Designing a Minibinder for a Parahaliea Glucuronosyltransferase

The target is a glucuronosyltransferase from Parahaliea, possibly a single domain of it. The site poses a mixed chemical problem. Its helices offer greasy patches, such as I72, F76, Y108, F109, L153 and V156, while its loops offer polar groups and exposed backbone, as around S142 and T149. Charges are scattered between them: R98, D99, K155. A binder has to cover the grease without burying its own polar groups unpaired, and has to match the loops with the right partners.

Structures and outcomes here are all computed, not measured, so experiments could tell a different story.

Target sequence: MIFLTVGTQLPFDRLVATVDAYCAAHPGEEVFGQIGDGRYQPENFAAVPFLSATQCRSQFRRAELVIAHVGIGSIFTALEFAKPIVMMARLAQHSEHRDNHQEQTLRYFSRLQHCYPINDADQLADALVQARQHPEQRETVSRFAPETTLNALRKVLA

The starting design is a 70-residue minibinder with three helices, all of which touch the target.

Starting design: MNLADLIMFELEDDYLDGEYFKPKNPEVKRKVERLMRKAYEVLSELKTEIDLLYAYDILSSILEEIFRNQ

This is the structural model for those sequences.
Amino acid sequence: MIFLTVGTQLPFDRLVATVDAYCAAHPGEEVFGQIGDGRYQPENFAAVPFLSATQCRSQFRRAELVIAHVGIGSIFTALEFAKPIVMMARLAQHSEHRDNHQEQTLRYFSRLQHCYPINDADQLADALVQARQHPEQRETVSRFAPETTLNALRKVLA
Amino acid sequence: MNLADLIMFELEDDYLDGEYFKPKNPEVKRKVERLMRKAYEVLSELKTEIDLLYAYDILSSILEEIFRNQ
């Protein structure tokens, strides 16, 4: 099972349509999507607009891999659950975001093992093959923050 | 661009200039702006990628709580 998320802030019709076309061509693929309030309605996988934080974490935990927008929250949660993530950046030229900073985030995280960038719909199938070849036994994060993080927050937020 | 800068861009984009999280009044806006300055301080002290990602998670949770309680 693949979990698709576009985050809670903005729709991402281009990514949703990309995954829908993939599922149409691969009827054995099981996808569940959180797709926001965009205009595109997928025909080939089950989707909801929004999930609670608990429901969203449950989907990351049960998924074998994640397809997502380039959001640090989605990337962090995938790392927390040791799940490979296939990522597409929102682009201003498609009116998906006010600027192109997600491309910088994409470039940064593309260096990490288990983070698989795509720019176009035709790259999704190959990215999924690559993501499935690399098991998720490395670089998990604990649910609890390091003491160095907590100390910095206490010092500043006191 | 380093990870701290990317985190600050995302926090500002979502919680200061965002479409989804909007301050109801100037008091909430000032509270968010104050927290953003403190976020800069926290992120500048942290050295590892893991620390920075956990700081993002905690700071975003605090910001969302501010908007939930406004």

1. Answer with up, down, or flat: how does changing D to E at position 51 and Y to H at position 54 affect binding? Up, the model predicts. Both residues sit on the binder's helix 3. E51 keeps a hydrogen bond to the target's T148 and its own backbone bond to T149, though D51 had more bonds there. H54 still reaches the backbone of S142 and lies among F76, F144 and P146, as Y54 did. A plausible reason is that histidine suits this half-greasy, half-polar pocket, but the two replacements are not separated. Both carry forward.

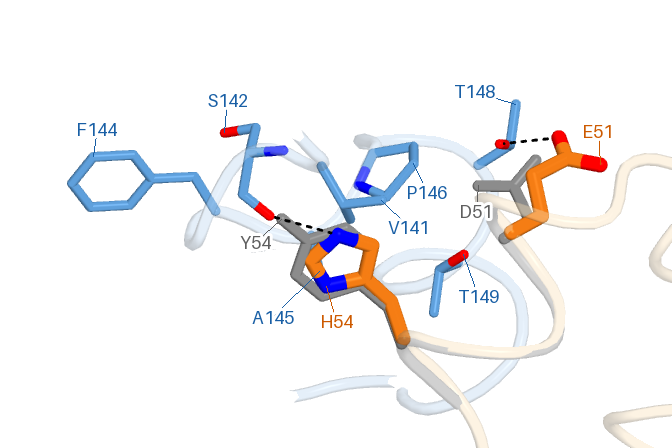
Close-up of D51E and Y54H, with the old side chains in gray, the new ones in orange and target residues including S142, F144, T148 and T149 in blue. Throughout, dashed lines are the polar contacts of just the one model drawn; the text follows the consensus of the predictions, so the two can differ.

2. Can you tell me, is the design with E to D at 41, E to Q at 51 and L to W at 59 better, worse, or the same as the working design? Much worse, by prediction. On helix 3, Q51 loses the hydrogen bonds to the target's T148 and T149 and is left only just near T149. D41, on helix 2, no longer reaches V156, and W59 moves from L153 to L157. Losing the negative charge at 51 may matter, but three replacements share the blame. The working design stays as it was.

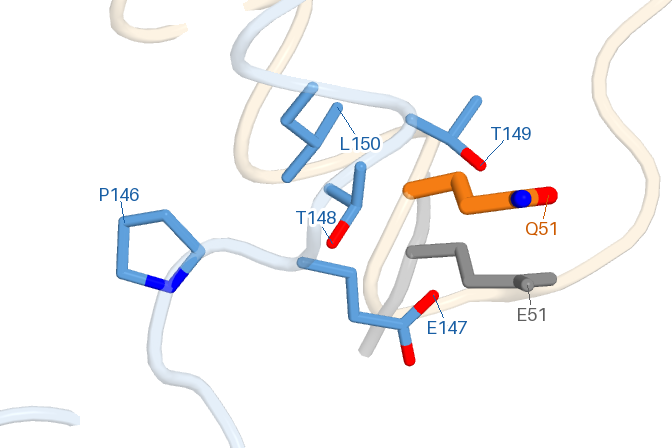
Close-up of E51Q beside the target's P146, T148 and T149.

3. Would F to Y at 21, E to D at 51 and H to N at 54 be a step backward for this binder? Yes, predicted binding worsens. Y21, in a loop, stays against the target's Q9. D51 now makes only slight contact with P146 and T149, without the hydrogen bonds of E51. N54 holds the backbone of S142 and adds that of F144, yet leaves F76, V141 and P146. The smaller, more polar asparagine probably covers too little grease. None of these is kept.

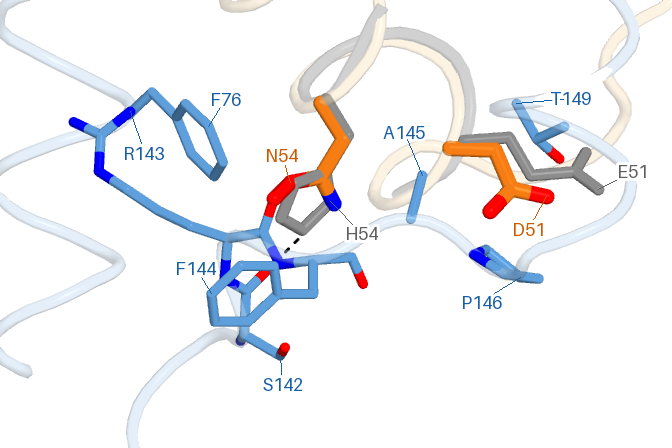
Close-up of H54N and E51D near the target's F76, S142, F144 and T149.

4. Is the design with F to R at 9, I to D at 50 and Y to F at 56 predicted to strengthen or weaken binding? Predicted to strengthen it. On helix 1, F9 made only slight contact with the target's H101, whereas R9 lies against H101 and forms a salt bridge with D99. On helix 3, I50 rested on V141 and P146; D50 keeps V141 and hydrogen-bonds to S142, both side chain and backbone. F56 covers I72 and G73 just as Y56 did. The new polar pairings likely help, though the trial cannot rank them. All three join the working design.

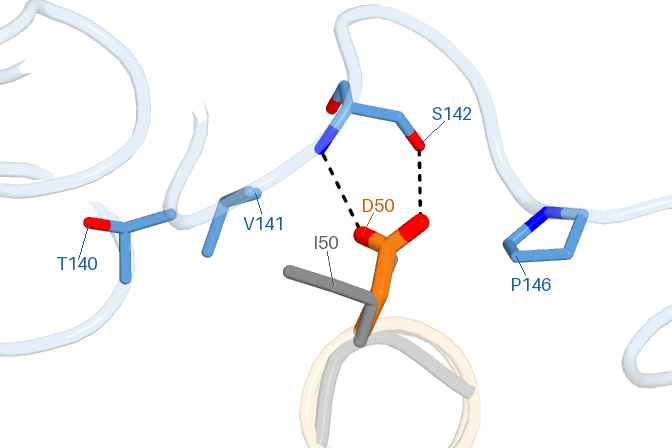
Close-up of I50D near the target's V141, S142 and P146.

5. Should D to P at 50 with E to Y at 51 be considered a gain-of-binding design? No, it is predicted to lose a great deal of binding. These neighbors on helix 3 hold the target's loop through hydrogen bonds to S142, T148 and T149. P50 touches nothing on the target, and Y51 rests on A145 and T149 with none of those bonds. Proline also fits poorly within a helix, so both the pairing and the local shape may suffer. The working design is unchanged.

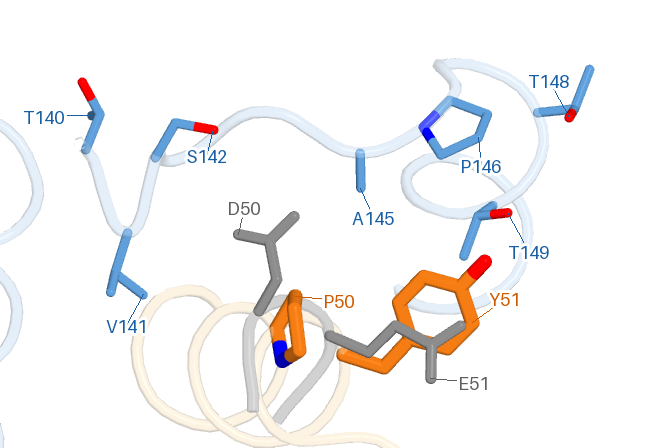
Close-up of D50P and E51Y near the target's V141, S142, T148 and T149.

6. Up, down, or flat: what do H to I at 54 and I to W at 58 do to binding? Down, and steeply, in the model's estimate. Both are on helix 3. W58 keeps the target's L153 and gains V156 and L157, but I54 retains only A145, giving up F76, F144, P146 and the bond to the backbone of S142. Isoleucine's side chain cannot hydrogen-bond, which probably outweighs the extra grease at 58. Neither replacement is kept.

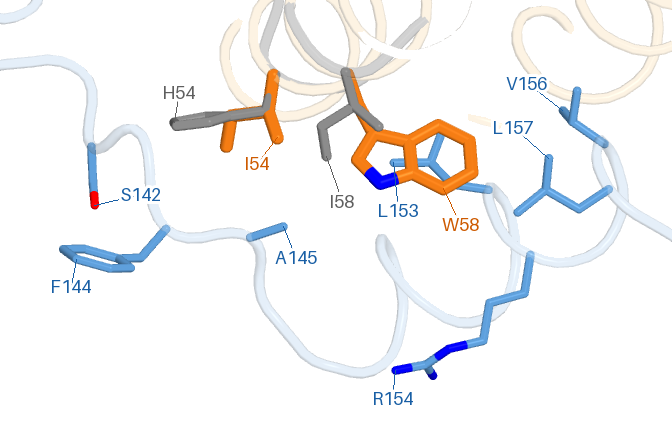
Close-up of H54I and I58W near the target's S142, F144, L153 and V156.

7. Is the design with L to Q at 3, E to P at 10 and L to I at 59 better, worse, or the same? Far worse, according to the predictions. In the working design, L3 covers the target's Y108 and F109, E10 bonds to the backbone of I72, and L59 meets L153. The model cannot place the new version reliably, so its contacts can't be read. Proline within helix 1 is a likely suspect, since it tends to break helices, but the trial does not isolate it. All three are dropped.

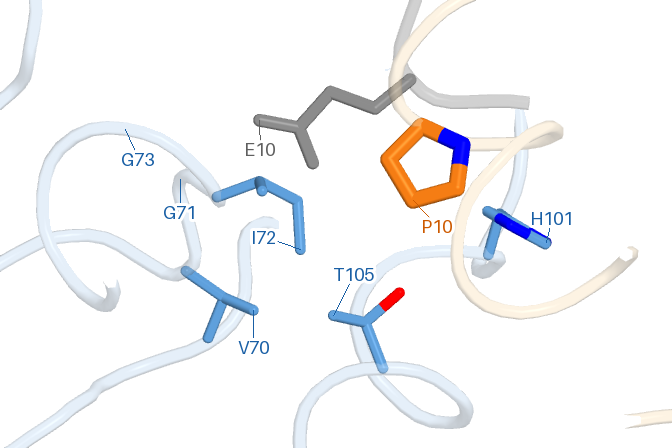
Close-up of E10P near the target's G71, I72 and H101.

8. Would K to M at 38 and I to V at 58 be a step backward? No, more like standing still, as the model sees it. On helix 2, M38 lies along the target's V156 and L157 just as K38 did. On helix 3, V58 still meets L153. The only listed loss is D13's hydrogen bond to H101. Similar greasy contact would explain the flat result. With no gain to bank, the working design keeps K38 and I58.

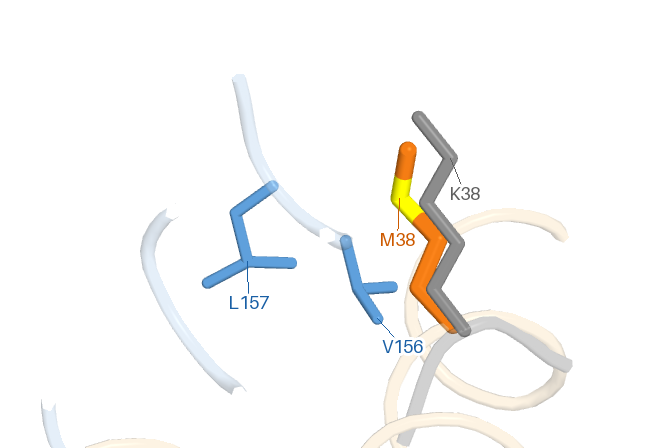
Close-up of K38M against the target's V156 and L157.

9. Are K to F at 38 and E to M at 51 predicted to strengthen or weaken binding? Predicted to weaken it. F38 keeps the target's V156 but loses L157. M51 still touches P146 and T148, and its backbone still bonds to T149, but the side-chain hydrogen bond to T148 is gone. Methionine has no charge to offer there, a probable part of the cost. Nearby, E41 and E45 also lose their contacts with V156 and K155. Neither replacement is adopted.

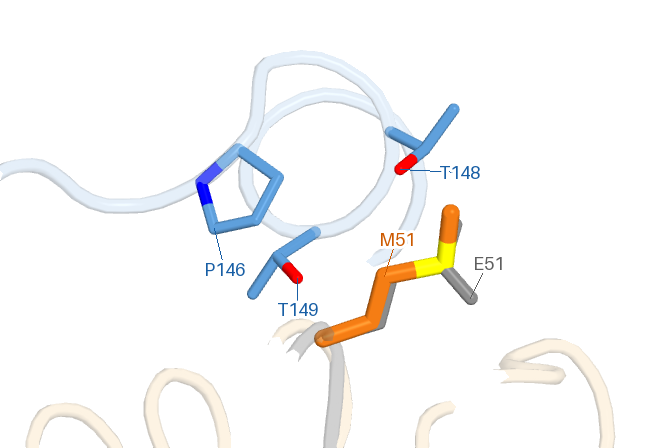
Close-up of E51M near the target's P146, T148 and T149.

10. Should E to H at 19, E to Q at 45 and I to M at 62 be considered a gain-of-binding design? No, predicted binding is neutral. H19, in a loop, rests on the target's L10 as E19 did. On helix 2, Q45 gives up a salt bridge with K155 and settles on A152 instead. On helix 3, M62 makes fuller contact with L157. Small gains and losses may simply cancel. The working design stays put, still with E45.

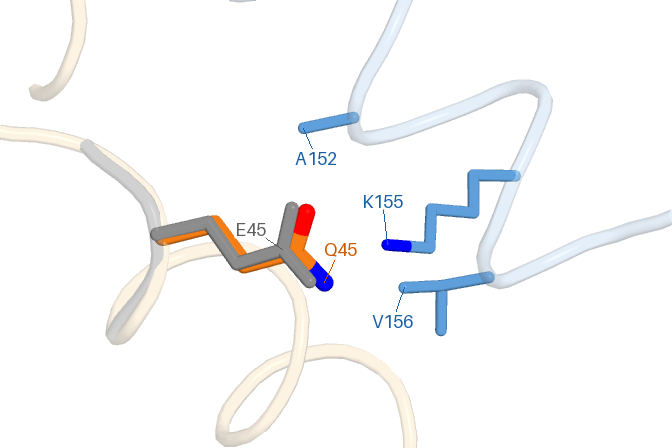
Close-up of E45Q near the target's A152 and K155.

11. Up, down, or flat: how do L to M at 6, D to I at 50 and A to Q at 55 affect binding? Down, by a wide margin in the predictions. L6, on helix 1, sits among the target's Q104, T105 and Y108, while D50 bonds to S142 and A55 makes slight contact with T149. The model gives no dependable placement for the new version, so contacts cannot explain the fall. Losing the polar side chain at 50 is one possible cause. None is kept.

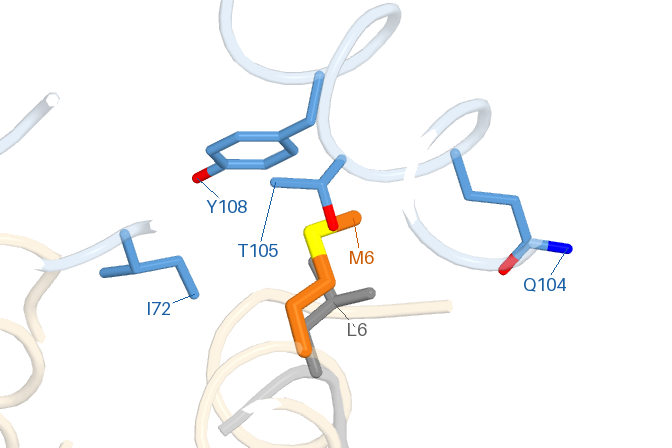
Close-up of L6M near the target's I72, Q104, T105 and Y108.

12. Is the design with E to Q at 45, K to D at 47 and E to M at 49 better, worse, or the same as the working design? Better, the model predicts. Q45 again trades the target's K155 for A152. Position 47, in a loop, has no steady contact before or after. On helix 3, E49 had bonded to Y108; M49 instead lies against L112. A greasy side chain plausibly suits that neighbor better than a charged one, although the trial does not single it out. All three carry forward.

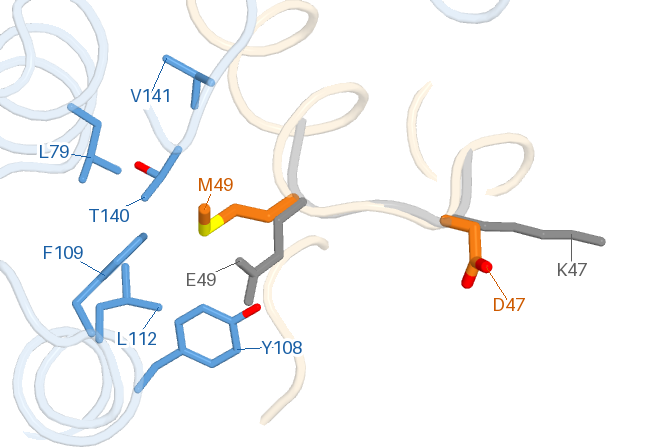
Close-up of E49M and K47D near the target's Y108, F109 and L112.

13. Would D to L at 13 and I to K at 62 be a step backward? Yes, a large one in predicted binding. On helix 1, D13 sits near the target's D99, like charge facing like, but hydrogen-bonds to H101. L13 loses that bond and rests on H97 and H101. K62 gains contact with L157. These local changes do not account for so large a drop, though helix 2 also loses contacts at E41 and Q45. The working design is untouched.

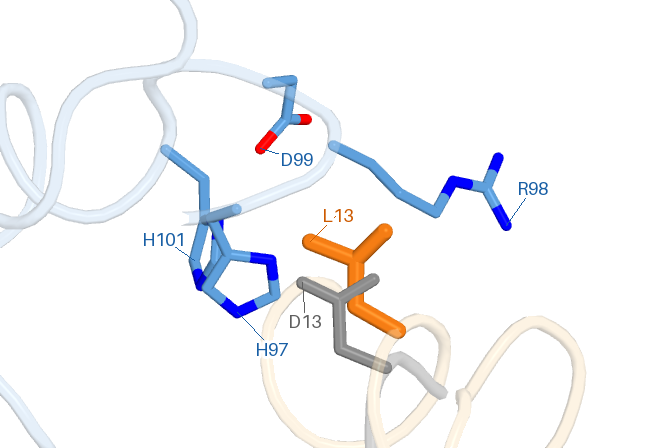
Close-up of D13L near the target's H97, D99 and H101.

14. Are L to R at 3, L to Y at 6 and E to D at 10 predicted to strengthen or weaken binding? Predicted to weaken it severely. All three lie on helix 1. R3 hydrogen-bonds to the target's Y108 but leaves F109. Y6 keeps Q104, T105 and Y108, and D10 keeps G71, I72 and the bond to the backbone of I72. Putting a charge on the greasy Y108 and F109 patch may be part of the problem, but the contacts do not settle it. None is kept.

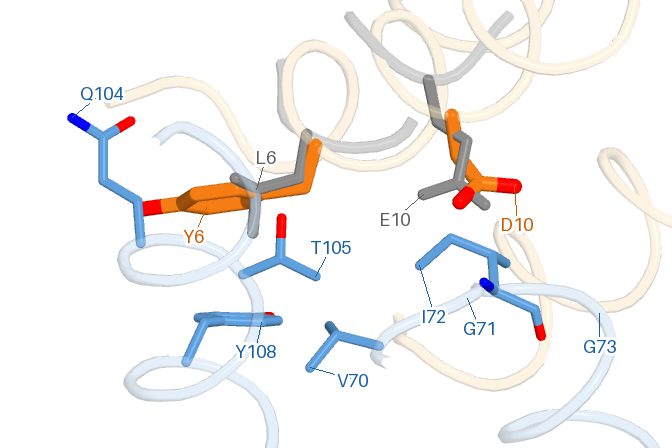
Close-up of L6Y and E10D near the target's G71, I72, Q104 and Y108.

15. Should F to H at 21, M to L at 49 and L to F at 53 be considered a gain-of-binding design? No, it is predicted to lose binding heavily. H21 makes only slight contact with the target's Q9. On helix 3, L49 leaves L112 for F76 and V141, while F53 keeps F76 but trades F109 for E80 and V141. The bulkier F53 may crowd its surroundings; D50 also loses its contact with V141. The working design remains as it was.

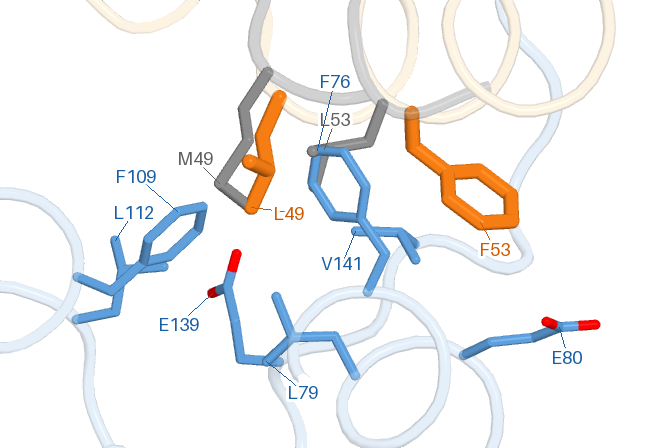
Close-up of M49L and L53F near the target's F76, E80, F109 and L112.

16. Up, down, or flat: what do Q to E at 45, L to N at 46 and H to W at 54 do? Down, in the model's view. W54 keeps every contact H54 had, including both hydrogen bonds to the target's S142, so position 54 offers no visible reason. E45 and N46, however, lose A152 and T149 and touch nothing steadily. Those lost contacts probably contribute. All three are set aside.

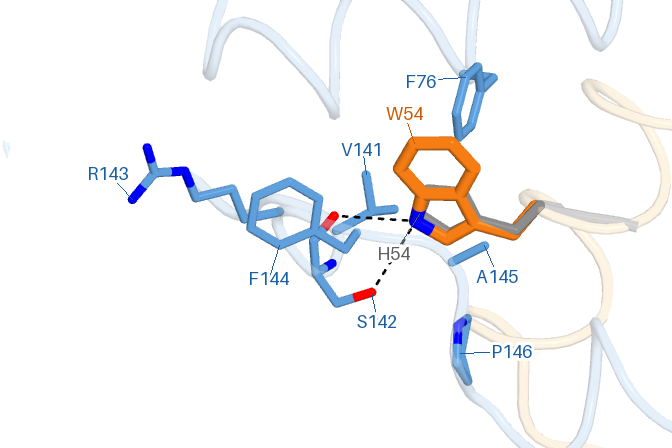
Close-up of H54W near the target's F76, S142, F144 and P146.

17. Is the design with L to F at 46 and F to H at 56 better, worse, or the same? Worse, by prediction. F46, in a loop, gains the target's T148 and A152 beside T149, but neighboring Q45 loses A152. On helix 3, H56 keeps I72 and loses G73. The more polar histidine is probably a poorer cover for I72, though the larger side chain at 46 could also be at fault. Neither is kept.

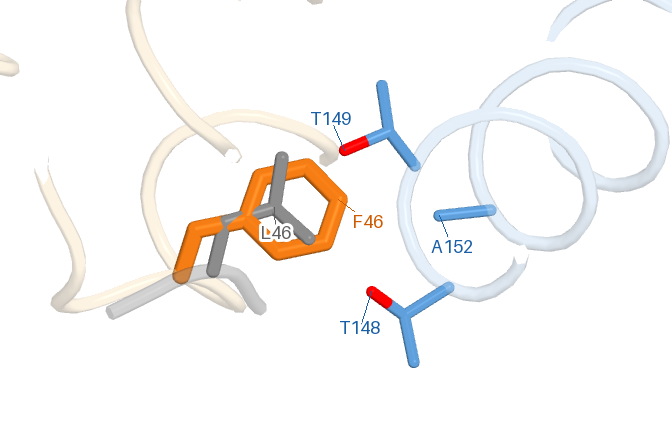
Close-up of L46F near the target's T148, T149 and A152.

The overall best is therefore the working design from the twelfth paragraph, predicted to bind far better than the start. It carries eight replacements: F to R at 9, E to Q at 45, K to D at 47, E to M at 49, I to D at 50, D to E at 51, Y to H at 54 and Y to F at 56.

Final design: MNLADLIMRELEDDYLDGEYFKPKNPEVKRKVERLMRKAYEVLSQLDTMDELLHAFDILSSILEEIFRNQ

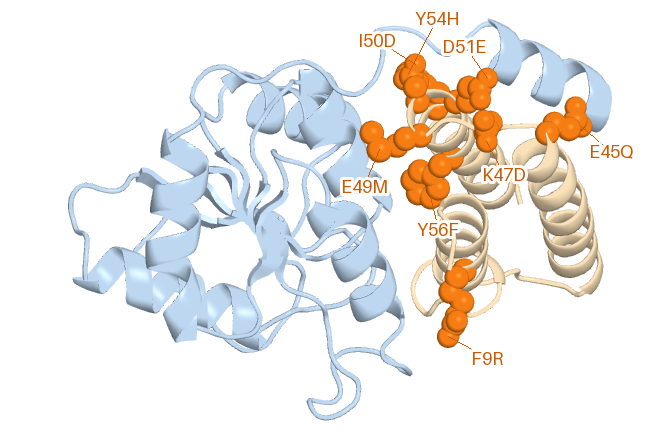
The whole final complex, with the target in pale blue, the binder in pale orange and the side chains that differ from the start as orange spheres.

What does this target want from a binder? The predictions favor a helix 3 that is polar where it meets the loops and greasy where it meets the helices. Toward S142, T148 and T149, they favor D at 50, E at 51 and H at 54; every alternative tried at these positions on the later designs came with a loss, though always alongside other replacements. At 56, F against I72 is favored, and at 49, M near L112.

On helix 1, the predictions favor leucines at 3 and 6 over the target's Y108 region, E at 10 for the backbone of I72, and R at 9 to pair with D99. On helix 2, position 38 tolerates K or M along V156 and L157, and Q serves at least as well as E at 45. Position 58 accepts I or V against L153.

What is best avoided? Proline within the helices, loss of the hydrogen-bonding side chains facing the S142 and T149 loops, and charge placed over the Y108 and F109 patch. Since most replacements were tested in groups, these are leanings to test one at a time, not settled rules.